# Stepwise substitution of an antibody Fv against a carrier domain-containing protein

The target is a carrier domain-containing protein from *Pseudoalteromonas*.

Target sequence: MNSAELKSFFSDFLEQRGVEVAEGDIEQYNFVEEGALDSFELLSMILQIESQFGVKVTPSELMDESNAQLGALINTILAK

Starting antibody Fv, with each chain numbered sequentially: VH: QVQLKQSDAELVKPGASVKISCKASGYDIARFPLHWVKQKPEQGLDWIGYILPGFEFIKYNEKFKDKVTLTADKSSSTASMHLNSLTSEDSAVYFCKRAYKGEEYWGQGTTLTVSS VL: DILMTQSHKFMSTSVGDRVSITCKASQDISYSLAWYQQKPGRSPKVLIYSASRRETGVPDRFTGSGSGTDFTLTISNVQSEDLTDYFCQQRFSSPMTFGVGTKLELK

Predicted complex (target, then binder):
């Protein structure tokens, strides 16, 4: 598991749900701030991170302001 | 059909508090972010924040953090915005909206007039 | 906060014309830009999201373009019902912010 894999995961996850973010912009993207995802999509994100990477992310961690930009969230996941 | 119906216009005195409600029909209010927007004719639109009840999450614009409290009641399918310590600067039309994947449903707006 | 600037508060046009309304962001917002229409006494209506994607039911004469900092809403073959207010919104960073609007009026 590395940064590039996680960036690709988030880019694909968002694209499949109608949110286009260029791969070069993915680290700065903040899905929490604009409210782009619904409750089911956020839960699905948590479950897919665990399924693909073996890492548990809680709802509190996912929505925490310190993880608001995907680059920060990726670093949180990598440190687990 | 998704609809958002807001409470009636309010005329209130400075220093009071008010609750503006937004009743959702046609969907589960807990599922989608519900946004609030303030509109003044000369100053345009201000985004206030959103509530995502199903994830127990609220995001405020820092500008409104001490003015506004957002709540939602799933059993009545109603979201509410509480404004405190009203001044004439709070006089505006307030909208709720549900935004998801480019689809937006707006309430009809609630006019708040704060007058001494 | 990201400032959204619409340089023209008013624009004059005629039915059947083509008009372009511009919006500039104070920083790079990628494609995270929406365009709204608002008629007097009504709630805003989203026309375009993600800079160029038309909302369901929005006529093809409305086209959004741009990325980064410079965005354009183009209305081809202007209709009488199009003579109203238009404003942009960035959705890139909190707080989400709006332009002050451009009023499209009959020449």

The structures and the binding outcomes described here are computed predictions, not measurements.

## Step 1: heavy-chain F32I and L52D

Together, these substitutions score far below the best design so far, which is still the starting Fv. In that design, F32 in CDR-H1 lies against target D38, and L52 in CDR-H2 lies against target S39. The variant's complex is not predicted with confidence, so its new contacts cannot be read. One inference is that aspartate adds negative charge to a patch that already holds D38. The starting Fv is retained.

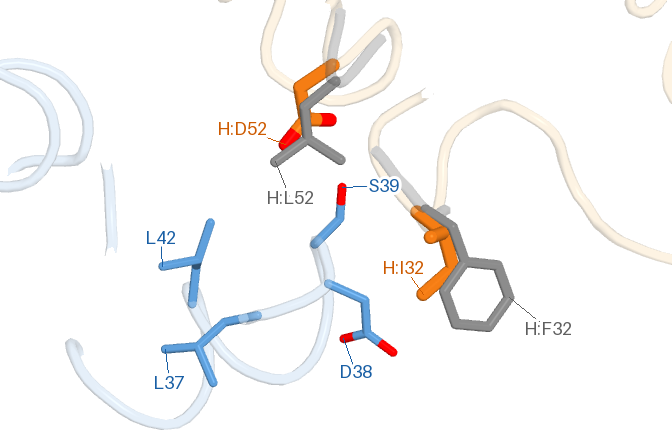
Heavy-chain L52D and F32I laid onto the earlier design's pose, with old side chains in gray, new ones in orange and target residues L37, D38, S39 and L42 in blue. Each close-up shows one of several predicted models, with close polar atoms joined by dashes; the discussion ignores those that don't recur across predictions.

## Step 2: heavy-chain F32V, H35R, Y50H and Y100D

This variant underperforms the starting Fv in silico by a wide margin and is set aside. Y50 (CDR-H2) originally hydrogen-bonds through its side chain to the backbone of target V32. Y100 (CDR-H3) sits against D38 and E41 and hydrogen-bonds to E41, while H35 has no lasting contact. The new interface is not reliably modelled. Y100D probably hurts by placing a negative charge beside two acids, but the four substitutions cannot be separated.

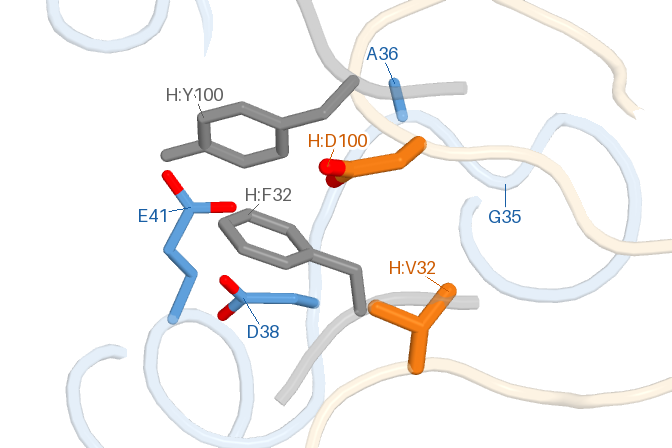
Heavy-chain Y100D and F32V near target residues G35, A36, D38 and E41.

## Step 3: heavy-chain F32G and light-chain S94H

Predicted binding is much weaker than for the starting Fv, which remains the best design so far. Glycine removes the whole side chain that F32 lays against target D38, a likely part of the loss. S94, in CDR-L3, makes only a marginal contact with target E33. What histidine does there is unclear, because the variant has no dependable predicted pose.

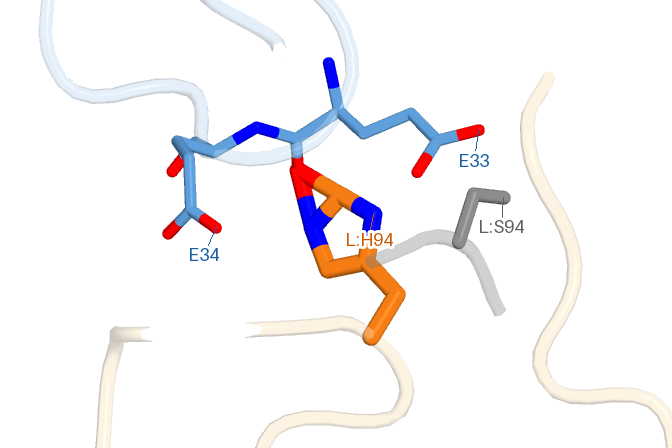
Light-chain S94H near target residues E33 and E34.

## Step 4: heavy-chain Y50I, A99P, Y100H and K101T

The combination falls far below the starting Fv in the computed ranking and is not kept. K101 (CDR-H3) forms a salt bridge with target E41, and its side chain hydrogen-bonds to the backbones of R17 and A36. Y50 and Y100 supply the hydrogen bonds described in step 2, and A99 lightly meets G35. The modelled complex is again uncertain. Threonine has no charge to pair with E41, which may contribute, though no single substitution can be blamed.

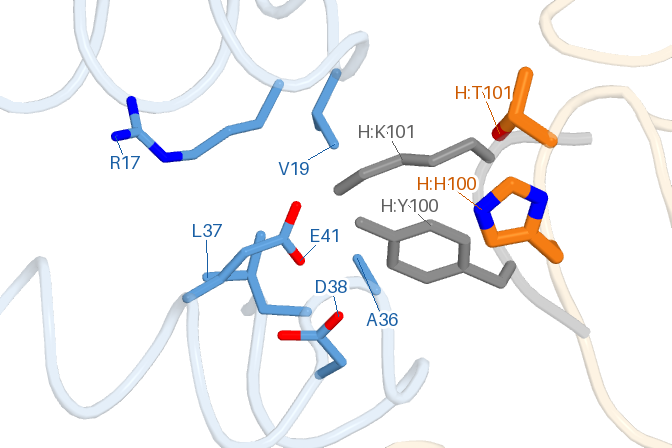
Heavy-chain K101T and Y100H laid onto the earlier design's pose, with target residues R17, V19, A36, L37, D38 and E41.

## Step 5: heavy-chain R31E and F57Q

This pair scores far below the starting Fv, which stays in place. R31 in CDR-H1 forms a salt bridge with target D38, lies along F40 and hydrogen-bonds to S39 through its own backbone. F57 in CDR-H2 covers V32 and M63. Glutamate would face D38 with the same charge, a plausible cause of the loss, but F57Q also replaces an aromatic ring with a polar chain. The prediction gives no trustworthy new contacts.

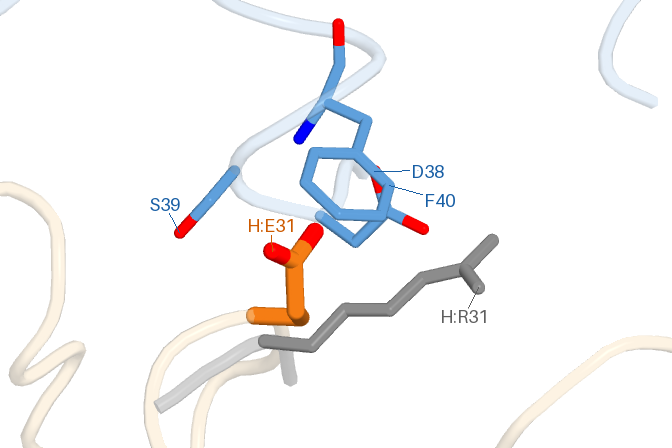
Heavy-chain R31E laid onto the earlier design's pose, with target residues D38, S39 and F40.

## Step 6: heavy-chain F32G and L52I, light-chain S32Y and R53G

In silico, the four substitutions underperform the starting Fv heavily, and none is carried forward. Light-chain R53 (CDR-L2) begins with a salt bridge to target E20, which glycine cannot make. Light-chain S32 (CDR-L1) only grazes E34. F32 and L52 lose the side chains that met D38 and S39. With no firm pose for the variant, the shares of the loss stay unknown.

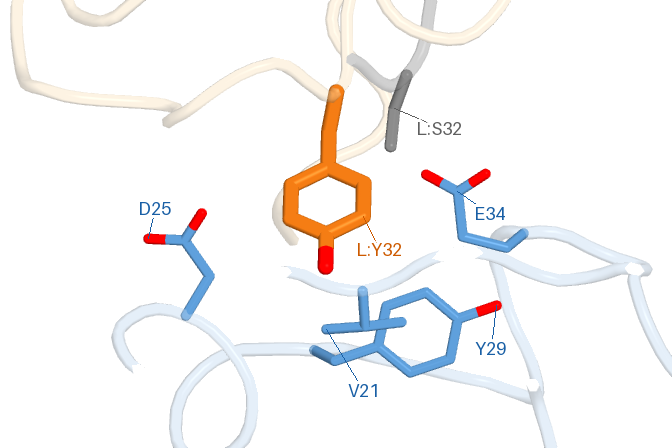
Light-chain S32Y near target residues V21, D25, Y29 and E34.

## Step 7: heavy-chain G54F and light-chain F92Y

This variant outperforms the starting Fv in silico and becomes the best design so far. G54, in CDR-H2, has only a slight contact with target S39, whereas F54 covers S39, F40 and L43. In CDR-L3, Y92 lies against Q69 and hydrogen-bonds through its backbone to N30 and Q69. Light-chain S30 also gains contact with Q28, while heavy-chain F55 loses M63. The added apolar surface at position 54 is a likely benefit, but the two substitutions are not tested apart.

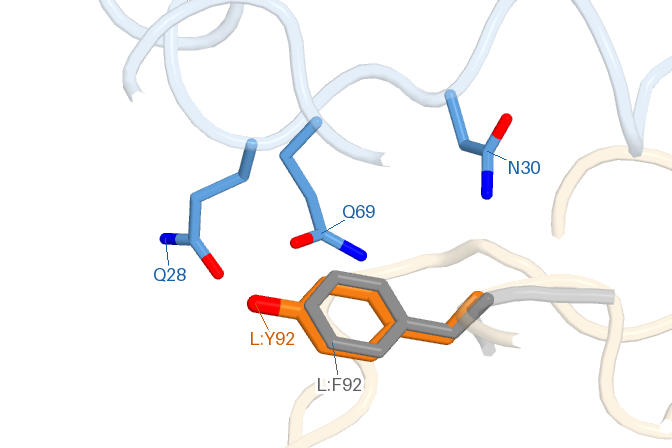
Light-chain F92Y, with the old binder laid onto the new pose, near target residues Q28, N30 and Q69.

## Step 8: heavy-chain R31W and light-chain S50G

Predicted binding is far weaker than for the step 7 design, which is kept. Tryptophan is large and aromatic but lacks the positive charge that R31 pairs with target D38, and this probably matters. S50, in CDR-L2, has only a faint contact with E34, so its removal looks less important, although the pair is tested together. The variant's own contacts are not predicted reliably.

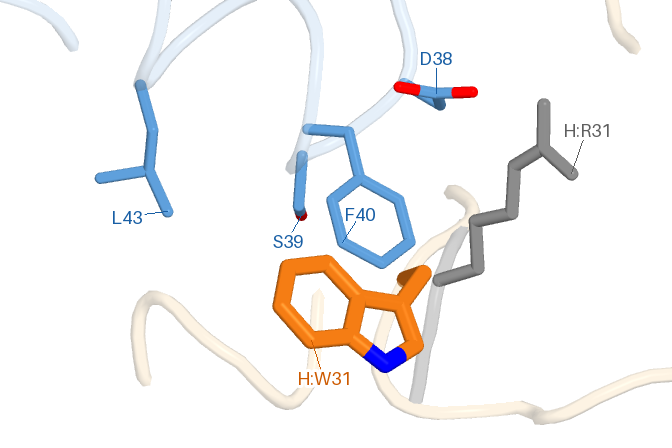
Heavy-chain R31W near target residues D38, S39, F40 and L43.

## Step 9: heavy-chain A30H

The substitution scores level with the best design so far and is not adopted. Position 30, in CDR-H1, gains a hydrogen bond to target S39, but it comes from the binder's backbone rather than the new imidazole. Y100 also gains contact with E41. Since the histidine side chain itself adds no recorded contact, an unchanged prediction is reasonable.

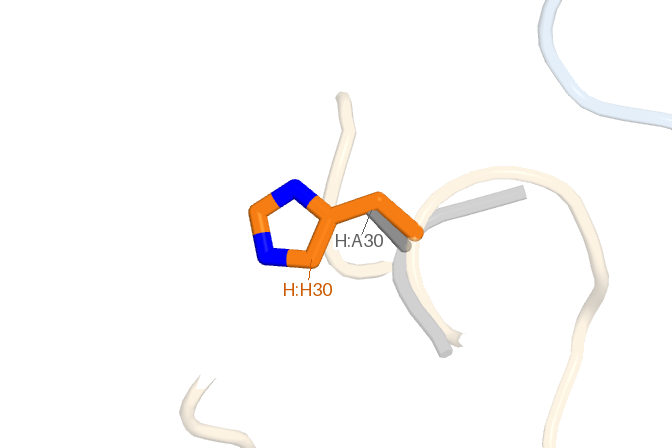
Heavy-chain A30H, with no target residue close enough to be drawn.

## Step 10: light-chain S94I

Alone, this substitution scores above the step 7 design and is carried forward. S94 touches target E65, while I94 reaches both E65 and E33. Its larger side chain probably buries more surface, perhaps against the nonpolar parts of those glutamates. Heavy-chain Y100 also regains contact with E41.

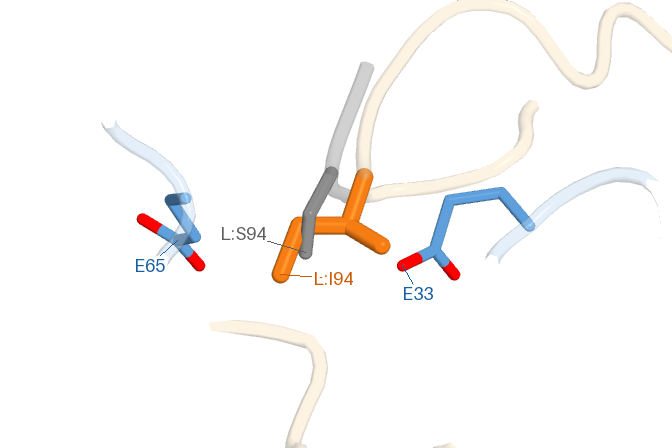
Light-chain S94I near target residues E33 and E65.

## Step 11: heavy-chain L52Y, light-chain D28H, R53H and R91L

This set underperforms the step 10 design by a large margin and is dropped. Y52 actually gains contacts, meeting S39, L42 and M63 and hydrogen-bonding to the backbone of S39. Elsewhere, light-chain R53 gives up its hydrogen bond to the backbone of E20, and heavy-chain R31 loses contact with D38 and its backbone hydrogen bond to S39. D28 and R91 have only weak contacts before and after. These losses may outweigh the gains, but the contacts do not settle it.

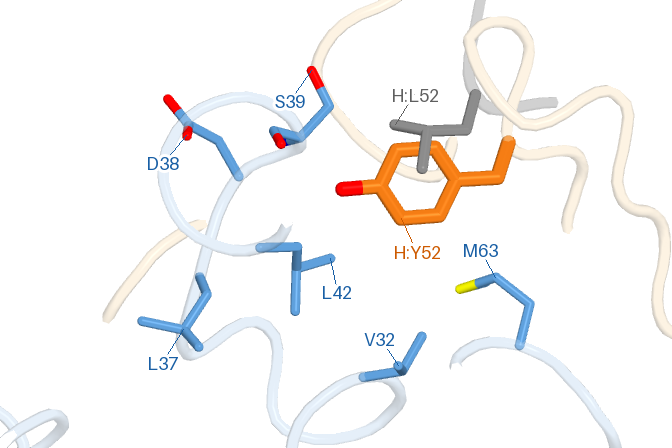
Heavy-chain L52Y near target residues V32, L37, D38, S39, L42 and M63.

## Step 12: heavy-chain Y50F and L52Q

The pair scores far below the step 10 design, which remains the best design so far. Y50 now hydrogen-bonds to target E33 and lies against M63. F50 keeps the M63 contact and adds V32, but without a hydroxyl it cannot keep the hydrogen bond, a plausible cost. Q52 still meets M63, and light-chain R53 loses its bond to the E20 backbone. The size of the drop is not fully explained.

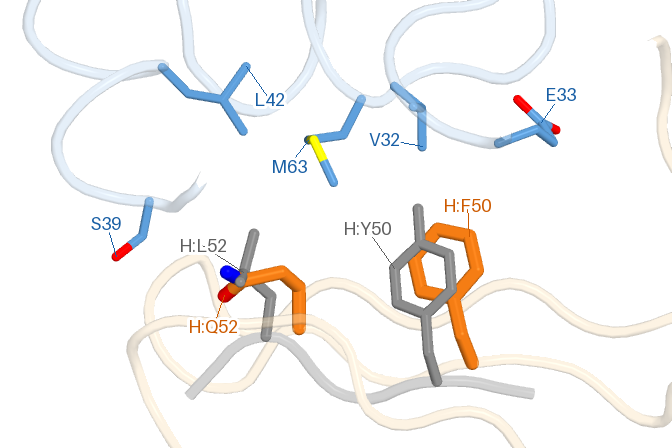
Heavy-chain Y50F and L52Q near target residues V32, E33, S39, L42 and M63.

## Step 13: light-chain E55A and M96H

Predicted binding is stronger than in the step 10 design, and both substitutions are kept. In CDR-L3, M96 touches target E33, and H96 adds a hydrogen bond to it, which methionine's side chain is poorly suited to make. E55, in CDR-L2, has no lasting target contact, and neither does A55. Light-chain S50 gains a hydrogen bond to E34, while heavy-chain K101 loses its salt bridge with E41. The separate contributions are unresolved.

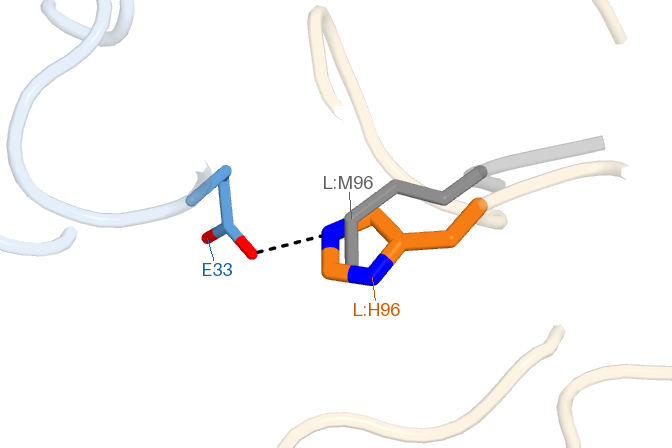
Light-chain M96H near target residue E33.

## Step 14: heavy-chain K101I

Tested alone, this substitution scores below the step 13 design, a plain loss rather than a large one, and is rejected. The backbone hydrogen bond with target G35 survives, as does contact with A36. What disappears is the lysine side chain's hydrogen bond to the backbone of R17. Isoleucine's side chain cannot form one, which probably explains the drop.

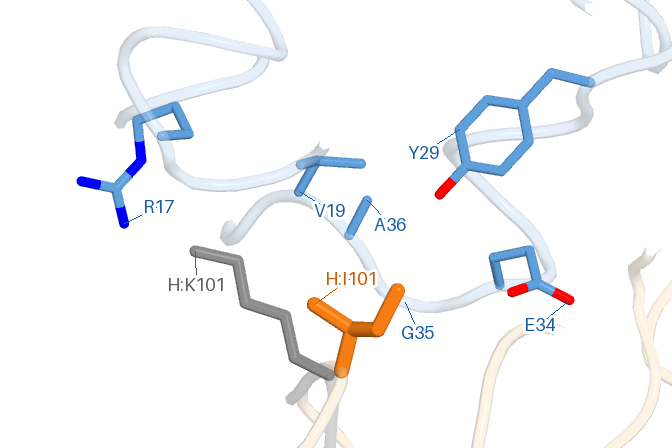
Heavy-chain K101I near target residues R17, V19, Y29, E34, G35 and A36.

## Step 15: heavy-chain F32N, F54Q, F57L and Y100K

Together these fall far below the step 13 design in silico, so that design stands. F54 covers S39, F40 and L43, F57 meets M63, F32 meets D38, and Y100 contacts L37 and D38 while hydrogen-bonding to E41. The substitutions remove four aromatic rings from the interface, a likely common cause. No confident contacts replace them, and the individual effects remain hidden.

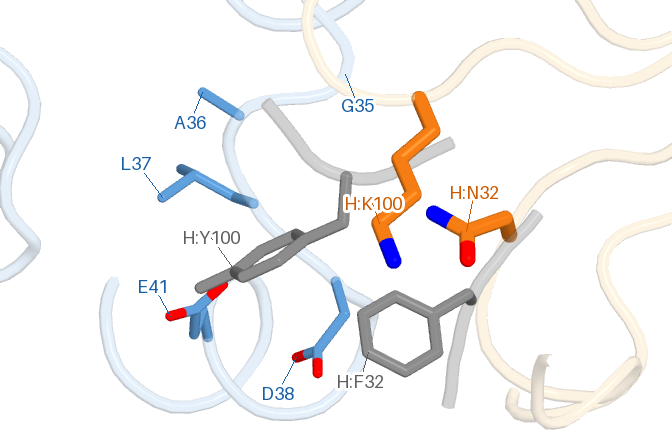
Heavy-chain Y100K and F32N near target residues G35, A36, L37, D38 and E41.

## Step 16: heavy-chain E56D and light-chain S93R

The predicted outcome matches that of the step 13 design, which is retained. Heavy-chain position 56 makes no lasting target contact with either acid. Light-chain position 93 stays at the edge of N30 and E65 as serine or arginine. Light-chain D28 loses a hydrogen bond to Q28, with no visible effect on the ranking.

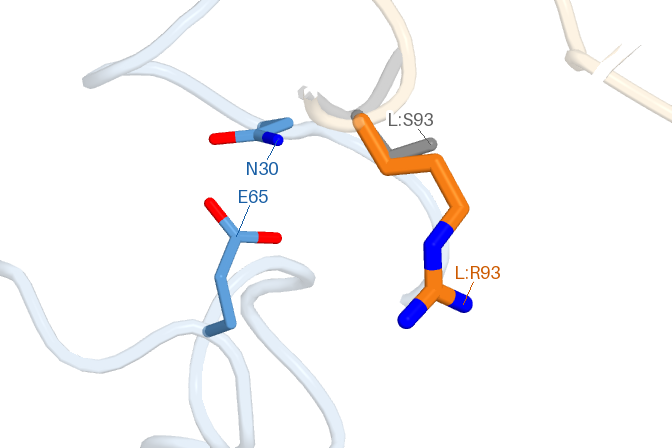
Light-chain S93R near target residues N30 and E65.

## Step 17: heavy-chain P33F, light-chain Y31R, S93R and H96L

This combination outperforms the step 13 design in silico, and all four substitutions are carried forward. P33, in CDR-H1, has no lasting contact, whereas F33 covers target V32, L42 and M63, an apolar match that likely helps. Light-chain R31 keeps contact with D25, and R93 stays marginal. L96 still meets E33 but loses the histidine's hydrogen bond. K101 regains its salt bridge with E41, while K59 loses one with E33. The credit cannot be divided.

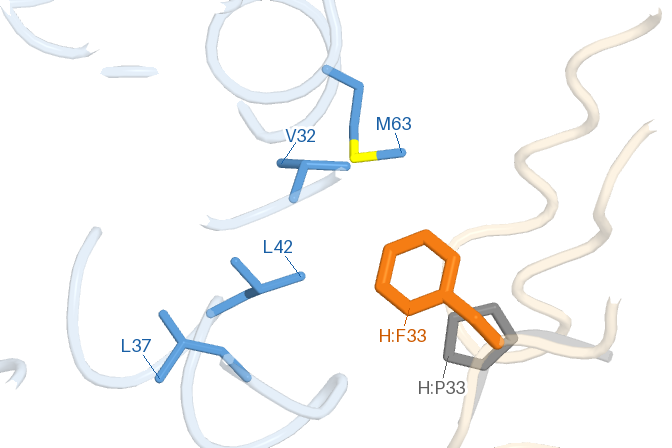
Heavy-chain P33F near target residues V32, L37, L42 and M63.

## The final design

The step 17 design is the best overall and scores far above the starting Fv. It combines heavy-chain P33F and G54F with light-chain Y31R, E55A, F92Y, S93R, S94I and M96L.

Final antibody Fv: VH: QVQLKQSDAELVKPGASVKISCKASGYDIARFFLHWVKQKPEQGLDWIGYILPFFEFIKYNEKFKDKVTLTADKSSSTASMHLNSLTSEDSAVYFCKRAYKGEEYWGQGTTLTVSS VL: DILMTQSHKFMSTSVGDRVSITCKASQDISRSLAWYQQKPGRSPKVLIYSASRRATGVPDRFTGSGSGTDFTLTISNVQSEDLTDYFCQQRYRIPLTFGVGTKLELK

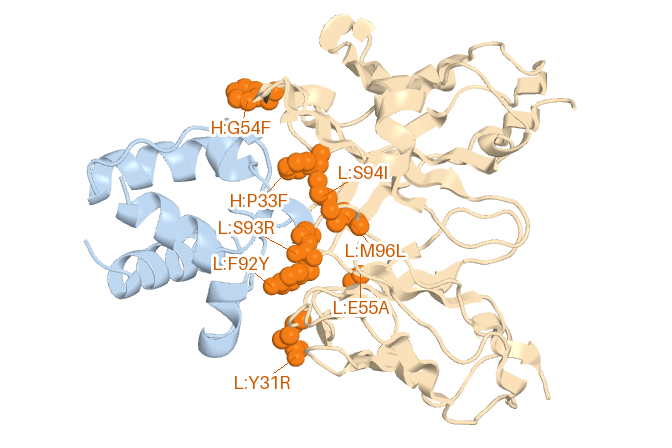
The whole final complex, with the target in pale blue, the binder in pale orange and the side chains that differ from the start as orange spheres.

## What this target wants from a binder

The predictions favor aromatic heavy-chain side chains over the target's apolar surface. In the final model, F33, F54, F55 and F57 cover V32, F40, L42, L43, P59 and M63 between them. F55 is never varied, and the others change only in company, so their individual worth is uncertain.

Around this surface the target is acidic, and the predictions favor basic or hydrogen-bonding groups. Heavy-chain R31 suits D38, and both glutamate and tryptophan there accompany large losses. K101 has the clearest support, since isoleucine alone weakens the prediction. Tyrosine is favored at heavy-chain positions 50 and 100, and arginine at light-chain position 53, though every alternative is tested alongside other substitutions.

Heavy-chain F32 and L52 are also best left alone: every replacement tried coincides with a large loss, though never in isolation, and the contacts do not fully explain position 52. On the light chain, isoleucine at position 94 helps by itself, and position 96 accepts histidine or leucine against E33. Heavy-chain position 30 tolerates histidine without gain.

What to avoid, on these predictions, is added negative charge near D38 and E41, loss of the heavy-chain aromatics, and removal of the lysine at position 101.